# Side-chain swaps in an antibody against HPr

The target was the phosphocarrier protein HPr from Bacillota.

Target sequence: MEKVTVTVVNAVGLHARPASLLTKLVKGFECDIEVYKNGNDNKRHQPKSILSIMALGAVQGDKLTFEAKGKDEKEAIKAIEDFVRNGCGE

Starting antibody Fv, with each chain numbered sequentially: VH: QVQLVQSGAEVKKPGASVKVSCKASGYIFAFLYIHWVRQAPGQGLEWMGRIFPFDDNTKYAPRLQDRVTMTRDTSTSTVYMELSSLRSEDTAVYYCARVLQGTLGYWGQGTTVTVSS VL: DVVMTQSPLSLPVTLGQPASISCKSSQSLLNSEGLLALNWFQQRPGQSPRRLIYWGSNRSSGVPDRFSGSGSGTDFTLKISRVEAEDVGVYYCMQHLQTPHTFGQGTRLEIK

Here is the predicted structure of the unmutated complex.
Amino acid sequence: MEKVTVTVVNAVGLHARPASLLTKLVKGFECDIEVYKNGNDNKRHQPKSILSIMALGAVQGDKLTFEAKGKDEKEAIKAIEDFVRNGCGE
Amino acid sequence: QVQLVQSGAEVKKPGASVKVSCKASGYIFAFLYIHWVRQAPGQGLEWMGRIFPFDDNTKYAPRLQDRVTMTRDTSTSTVYMELSSLRSEDTAVYYCARVLQGTLGYWGQGTTVTVSS
Amino acid sequence: DVVMTQSPLSLPVTLGQPASISCKSSQSLLNSEGLLALNWFQQRPGQSPRRLIYWGSNRSSGVPDRFSGSGSGTDFTLKISRVEAEDVGVYYCMQHLQTPHTFGQGTRLEIK
Repeated sequence: MEKVTVTVVNAVGLHARPASLLTKLVKGFECDIEVYKNGNDNKRHQPKSILSIMALGAVQGDKLTFEAKGKDEKEAIKAIEDFVRNGCGE
Repeated sequence: QVQLVQSGAEVKKPGASVKVSCKASGYIFAFLYIHWVRQAPGQGLEWMGRIFPFDDNTKYAPRLQDRVTMTRDTSTSTVYMELSSLRSEDTAVYYCARVLQGTLGYWGQGTTVTVSS
Repeated sequence: DVVMTQSPLSLPVTLGQPASISCKSSQSLLNSEGLLALNWFQQRPGQSPRRLIYWGSNRSSGVPDRFSGSGSGTDFTLKISRVEAEDVGVYYCMQHLQTPHTFGQGTRLEIK
């Protein structure tokens, strides 16, 4: 299992285009991926689901923790880290 | 390791077009912006625009907007910058750069474009 | 467009002495989170630009701690605490608050 905590830096957060792009990125990986925000690991969301990402409600400044389990978990976590740290396509 | 490798030097006549390539490796190509910046001989840096390769989302400097087109080929992890209606003042080194912490952290080696009659 | 004005444009420095480069923006570079959308780049002779400082004051990986960035709103400074021979080159500030992103004119640092 691999994980990373990254801060949302883009002004609009994980809404609309950023949410869609994150979902498309993570669907390219076989591993199981979950996300939670600001240390609340009891409320987990599935980034492969756009509805789940929109329900996460992440905004600028939120700290997101992604956990990945599976064959390509390291590649997934690295790609997610790069994507979020660079503004989620914004 | 992240690499951006650009196409070779070009010599063009005024009125022609040039298309410079930038091949990316060492990361997931489609989901990070690549920017283009140019530098005329003995001059400073000028931002030309950026492209998000996954969805072809582009933004161009207004000064160049009518002459510049940025495209990509995801199957070869390559972005392109095409500048049309070339003038002598377009003589420059053209750089591609990838975002790192939201700004230009990785740079290609540069491509010299010379426009002369 | 945000205009970035650097001074000085030419900076001869004695080895081992401090250097200071100023950059001024035509409008505030603070974003909605209070971060400064300002970078510093070094370009050594014959090389591509290299990012030194991002978001006002963060040093890029591999940049010596003798380089520091500071600023507030519209006034920014790059400092080199002790200039070394390898620091010869042109230094640029760049704003990335809004497009088009814009650079200062550059400051040429030379050893006396």

All structures and binding outcomes described here were predicted by computer, and none was measured in an assay.

Mutant 1 carried heavy-chain Y33E+L100T. Tyr33 had rested against the target's Gly89 and Glu90, hydrogen-bonding to the Gly89 backbone, while the backbone of Leu100 had bonded to target Asn86. Computed binding went far down, and the starting sequence remained the working design. No reliable pose emerged, though trading a ring for a carboxylate near Glu90 plausibly cost packing and added repulsion.

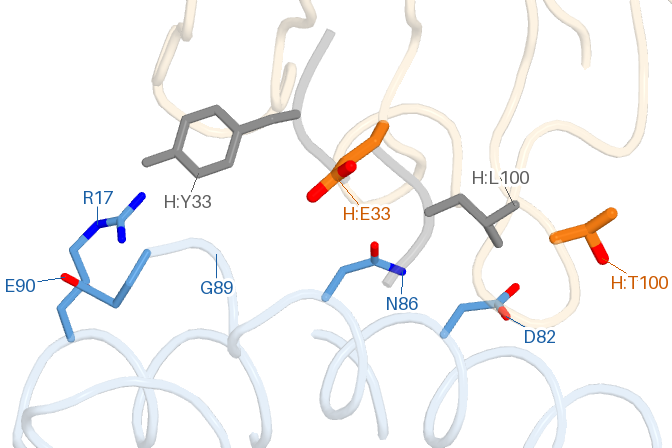
Heavy-chain Y33E+L100T, with old side chains in gray, new ones in orange, and target residues including Asn86, Gly89 and Glu90 in blue. These views use one predicted model apiece and draw its polar contacts as dashes; the text counts only contacts that most of the models share.

Mutant 2 combined heavy-chain I28V+F31L. Ile28 had grazed the target's Leu25, Phe29 and Ala79, and Phe31 had nestled among Leu21, Lys24, Leu25 and Phe83. The mutant was far less likely to bind, by the model, and was dropped. It could not be placed with confidence. Both swaps shrank hydrophobic side chains, which may have left this largely greasy patch poorly covered.

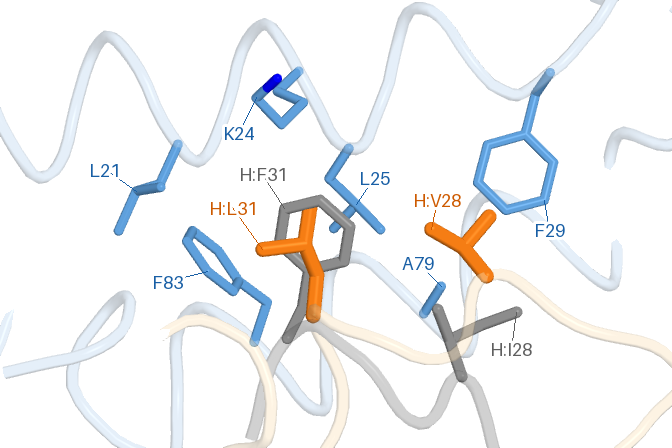
Heavy-chain I28V+F31L near target Leu21, Leu25, Phe29 and Phe83.

Mutant 3 made the heavy-chain swaps F31Y+N57D. Phe31 had covered target Leu21, Lys24, Leu25 and Phe83, and Asn57 had leaned on target Arg17. The pair was far inferior by the score and was not kept. Tyr31 retained the hydrophobic contacts but lost Lys24, and Asp57 hardly reached Arg17 despite its complementary charge. The added hydroxyl may have been costly to bury, though either swap could have been responsible.

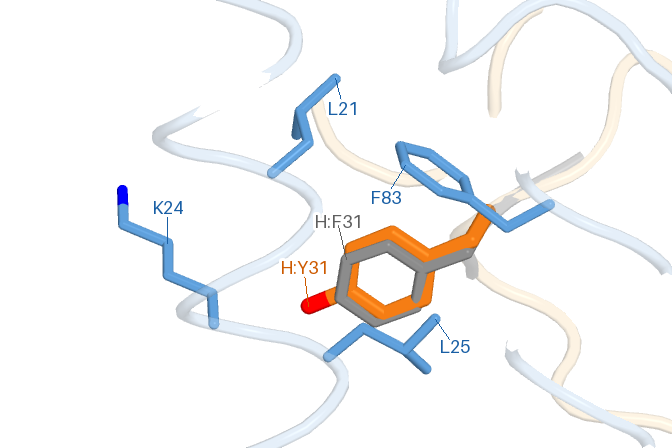
Heavy-chain F31Y among target Leu21, Lys24, Leu25 and Phe83.

Mutant 4 introduced heavy-chain F52W+N57G, both in CDR-H2. Phe52 had lain against target Leu21 and Gly89, and Asn57 against Arg17. Computed binding dropped steeply, leaving the working design unchanged. Without a trustworthy pose, the cause was uncertain. Tryptophan may have been too bulky, or glycine may have loosened the loop while removing a side chain from beside Arg17.

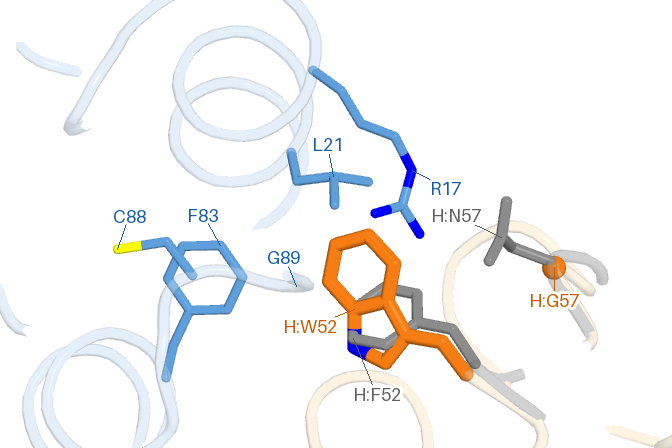
Heavy-chain F52W+N57G overlaid on the working design's pose, with target Arg17, Leu21, Phe83 and Gly89.

Mutant 5 carried heavy-chain L100D+G102M in CDR-H3. Both old residues had hydrogen-bonded to target Asn86 through their backbones. Computed binding went up, and this became the working design. Both bonds survived, and Met102 also settled against the target's Val9, Asn86 and Gly87. A flexible nonpolar side chain probably filled space that glycine had left empty, although its effect was never separated from that of Asp100.

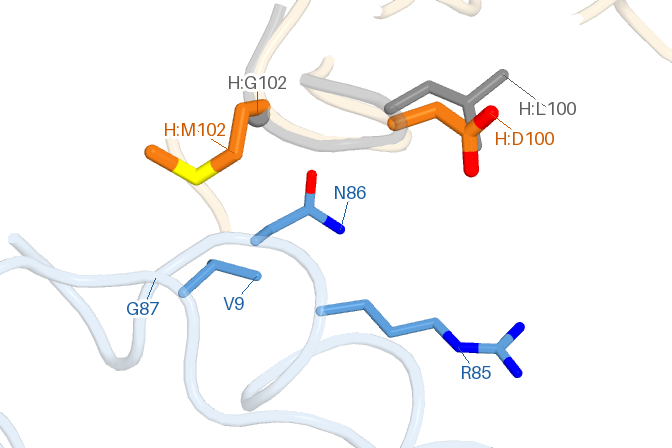
Heavy-chain L100D+G102M beside target Val9, Arg85, Asn86 and Gly87.

Mutant 6 paired heavy-chain Y33F + light-chain S32N. Tyr33 had contacted target Gly89 and Glu90, with a hydrogen bond to the Gly89 backbone, and Ser32 had hydrogen-bonded to target Gln60. The mutant was superior by the score, and both swaps joined the working design. Phe33 kept the ring's packing, while Asn32 only brushed Gln60. Both hydrogen bonds were gone, so they seemed dispensable, but the contacts did not explain the gain.

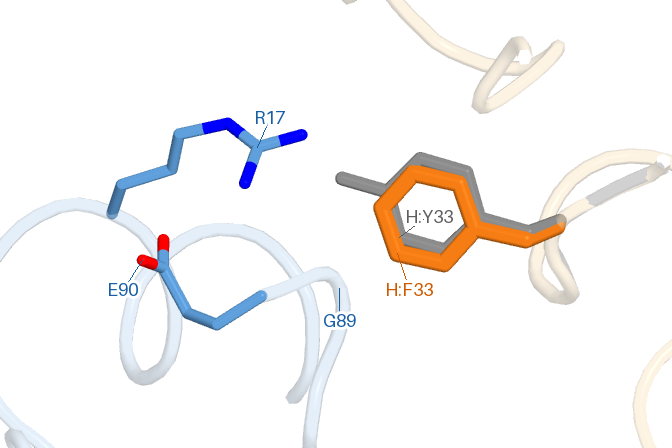
Heavy-chain Y33F with target Arg17, Gly89 and Glu90.

Mutant 7 combined heavy-chain Q101Y + light-chain G56A. Gln101 had bonded to target Asn86 through its backbone, and Gly56, in CDR-L2, had made no lasting contact. Computed binding stayed about level, and neither swap was adopted. Tyr101 kept the backbone bond and added packing and a hydrogen bond with target Arg85, while Ala56 remained uninvolved. The new contacts may have only repaid the cost of taking water away from the arginine.

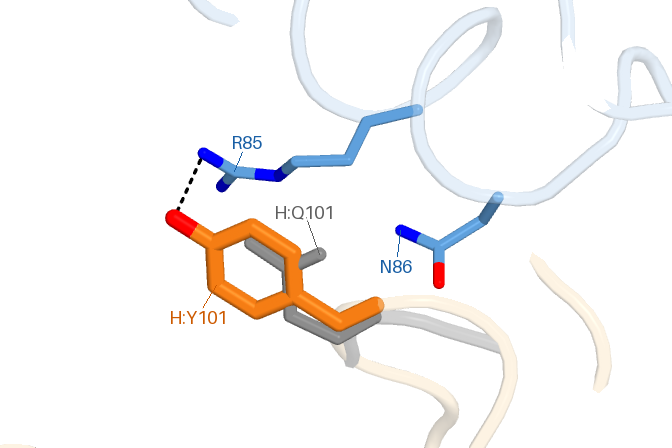
Heavy-chain Q101Y next to target Arg85 and Asn86.

Mutant 8 brought in heavy-chain I28P + light-chain E33M. In the working design, Ile28 had rested on target Phe29, and Glu33 on target Gln60. The mutant was about as likely to bind, by the model, and was set aside. Pro28 met target Ala79 instead, and Met33 spread across Val9, Gln60 and Gly61, but heavy-chain Phe31 lost touch with target Leu21. Gains and losses may have cancelled.

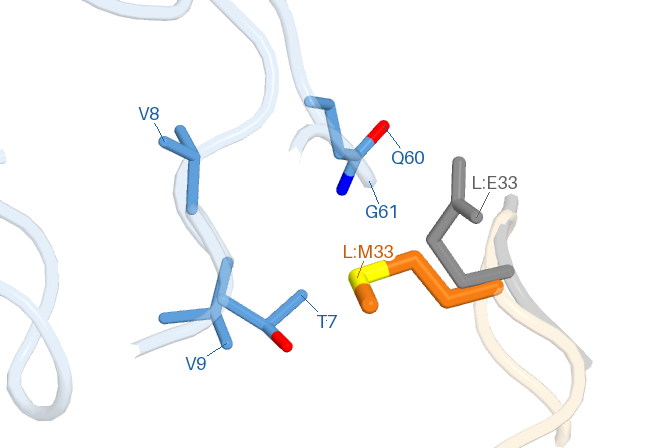
Light-chain E33M near target Val9, Gln60 and Gly61.

Mutant 9 carried heavy-chain F31Q+L32R in CDR-H1. Phe31 had occupied the target's helical patch around Leu21, Leu25 and Phe83, and Leu32 had touched Asp82 and Asn86. Computed binding fell sharply, so the working design stood. The model found no dependable pose. Polar side chains probably could not replace the hydrophobic packing, even with Asp82 available as a possible partner for arginine.

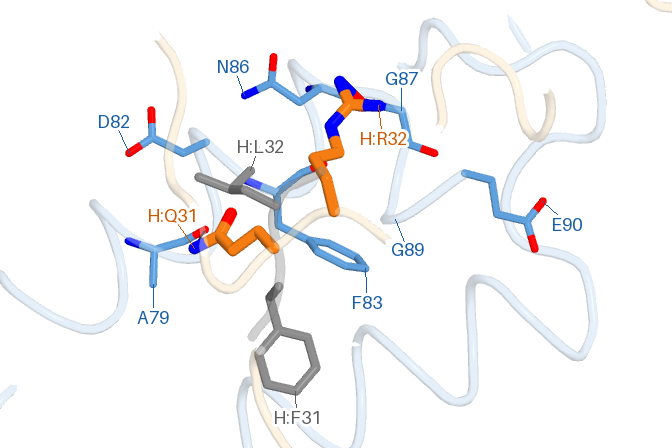
Heavy-chain F31Q+L32R with target Ala79, Asp82, Phe83 and Asn86.

Mutant 10 changed the same heavy-chain positions with F31I+L32I. Phe31 had spanned target Leu21, Lys24, Leu25 and Phe83, with Leu32 against Asp82 and Asn86. By the score it was far inferior, and it was discarded. Ile31 gained target Ala79 but lost Leu21 and Lys24, Ile32 only skimmed its partners, and heavy-chain Asp100 lost its backbone bond to Asn86. Hydrophobicity alone seemed insufficient, perhaps because isoleucine branches close to the backbone and fills space differently.

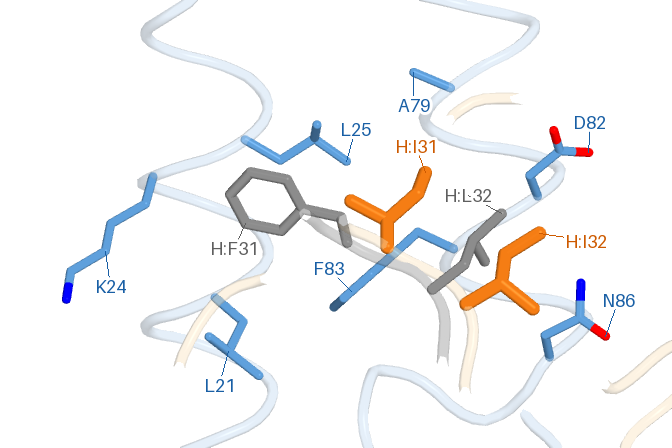
Heavy-chain F31I+L32I among target Leu21, Leu25, Asp82, Phe83 and Asn86.

Mutant 11 made the heavy-chain swaps F52Y+D55Q. Phe52 had contacted target Leu21, Phe83 and Gly89, and Asp55 had formed a salt bridge with target Arg17. The model rated the mutant far less likely to bind, and it was not retained. Tyr52 lost Phe83, Gln55 offered Arg17 a hydrogen bond, and heavy-chain Asn57 slipped off that arginine. Losing the charge pair was a likely cause, as was a hydroxyl near nonpolar surface.

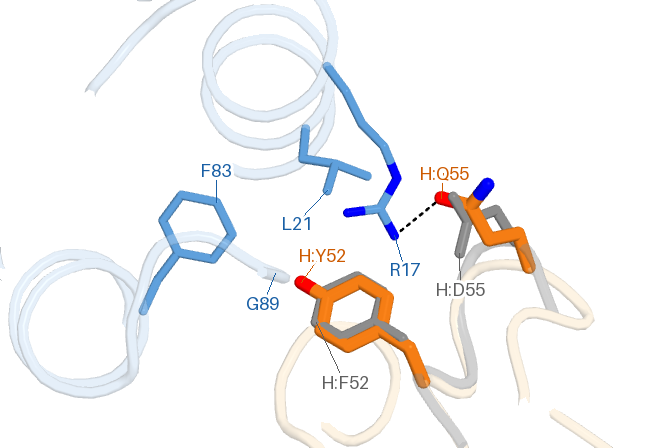
Heavy-chain F52Y+D55Q beside target Arg17, Leu21, Phe83 and Gly89.

Mutant 12 combined heavy-chain F31I+F54W. Both phenylalanines had touched target Leu21 and Lys24, with Phe31 also reaching Leu25 and Phe83. Computed binding went down, and the working design held. Ile31 contacted only target Ala79 and Phe83, while Trp54 covered Leu21, Lys24 and Leu25. Heavy-chain Asp100 again lost its bond to target Asn86. The larger ring may have partly covered for Ile31, but this milder loss than mutant 10's could also have reflected keeping heavy-chain Leu32.

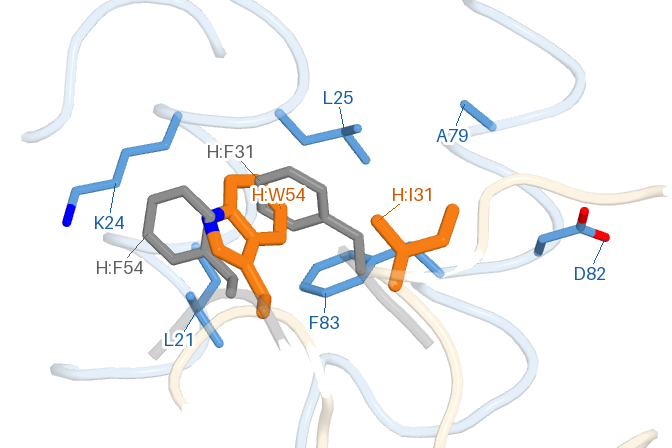
Heavy-chain F31I+F54W with target Leu21, Lys24, Leu25, Ala79 and Phe83.

Mutant 13 introduced heavy-chain F33S+V99L. Phe33 had lain over target Gly89 and Glu90, and Val99 against target Asn86. The result was inferior by the score and was left behind. Leu99 still touched Asn86, but Ser33 made no consistent contact. Serine was probably too short to reach the target's C-terminal loop as the ring had.

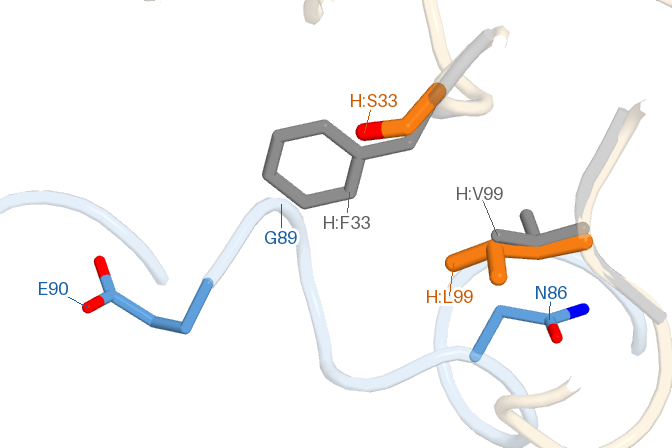
Heavy-chain F33S+V99L near target Asn86, Gly89 and Glu90.

Mutant 14 carried heavy-chain F33Y+D55W. Phe33 had covered target Gly89 and Glu90, and Asp55 had paired with the charge of target Arg17. Computed binding went far down, and neither swap was kept. Tyr33 regained its hydrogen bond to Gly89, and Trp55 lay against Arg17 and Leu21 with no salt bridge. Elsewhere in the heavy chain, Ile28 picked up target Leu25, while Phe52 lost target Phe83 and Asn57 lost Arg17. As in mutant 11, the missing charge pair was a likely culprit, though restoring tyrosine may have contributed.

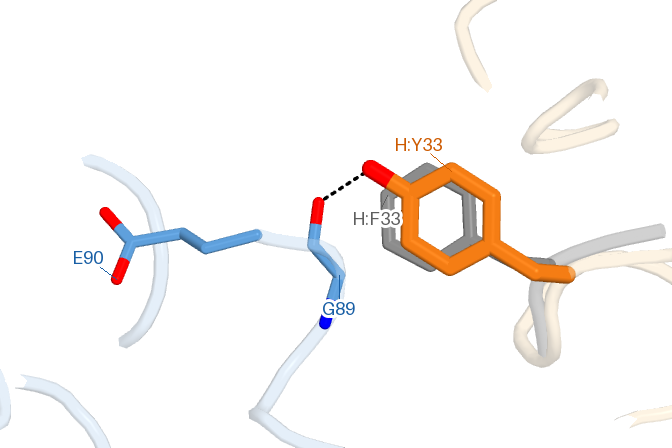
Heavy-chain F33Y against target Gly89 and Glu90.

Mutant 15 paired heavy-chain V99Y + light-chain E33L. Val99 had touched target Asn86, and Glu33 target Gln60. It was roughly equal by the score, and the working design was retained. Tyr99 stayed on Asn86, and Leu33 reached target Val9, Gln60 and Gly61. As in mutant 8, wider light-chain contact brought no net benefit, suggesting that this spot contributed little.

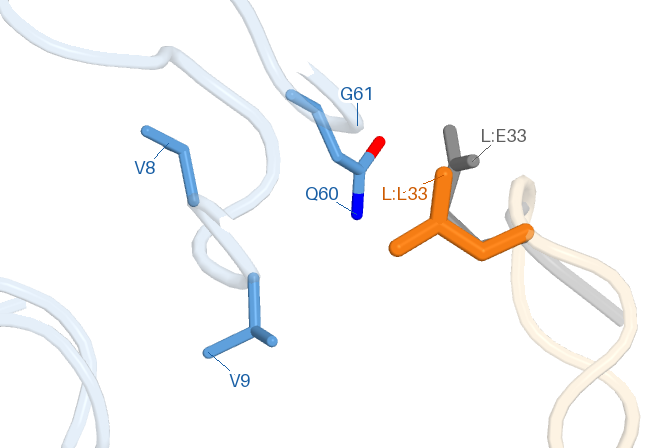
Light-chain E33L beside target Val8, Val9, Gln60 and Gly61.

The best design overall was mutant 6, carrying heavy-chain Y33F+L100D+G102M and light-chain S32N. By the model, it was far more likely to bind than the starting antibody, and its interface was predicted with confidence.

Final sequence: VH: QVQLVQSGAEVKKPGASVKVSCKASGYIFAFLFIHWVRQAPGQGLEWMGRIFPFDDNTKYAPRLQDRVTMTRDTSTSTVYMELSSLRSEDTAVYYCARVDQMTLGYWGQGTTVTVSS VL: DVVMTQSPLSLPVTLGQPASISCKSSQSLLNNEGLLALNWFQQRPGQSPRRLIYWGSNRSSGVPDRFSGSGSGTDFTLKISRVEAEDVGVYYCMQHLQTPHTFGQGTRLEIK

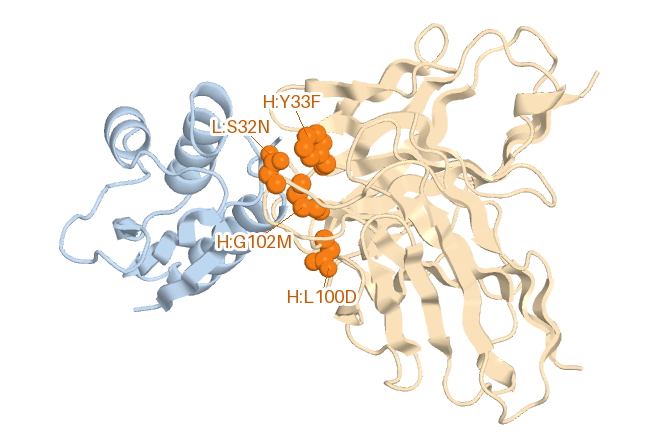
The whole final complex, with the target in pale blue, the antibody in pale orange, and side chains that differ from the start as orange spheres.

The predictions favored an interface carried by the heavy chain. On the target's hydrophobic patch around Leu21, Leu25 and Phe83, they preferred phenylalanine at heavy-chain positions 31 and 52, with Leu32 and Phe54 alongside. They also favored a negative charge at heavy-chain 55 facing target Arg17, and a ring at heavy-chain 33 over target Gly89 and Glu90, where no hydroxyl was needed. The backbone of heavy-chain residues 100 to 102 held target Asn86, and Asp100 with Met102 improved the prediction while extending the packing to target Val9 and Gly87.

Heavy-chain positions 99 and 101 and light-chain 33 appeared tolerant, but extra contacts there brought no computed gain. The predictions disfavored every mutant that replaced heavy-chain Phe31, Phe52 or Asp55, or removed the ring at heavy-chain 33. Because the swaps came in pairs, these single-position preferences remained inferences, best supported at Phe31, where aliphatic, polar and even tyrosine replacements all accompanied lower computed binding.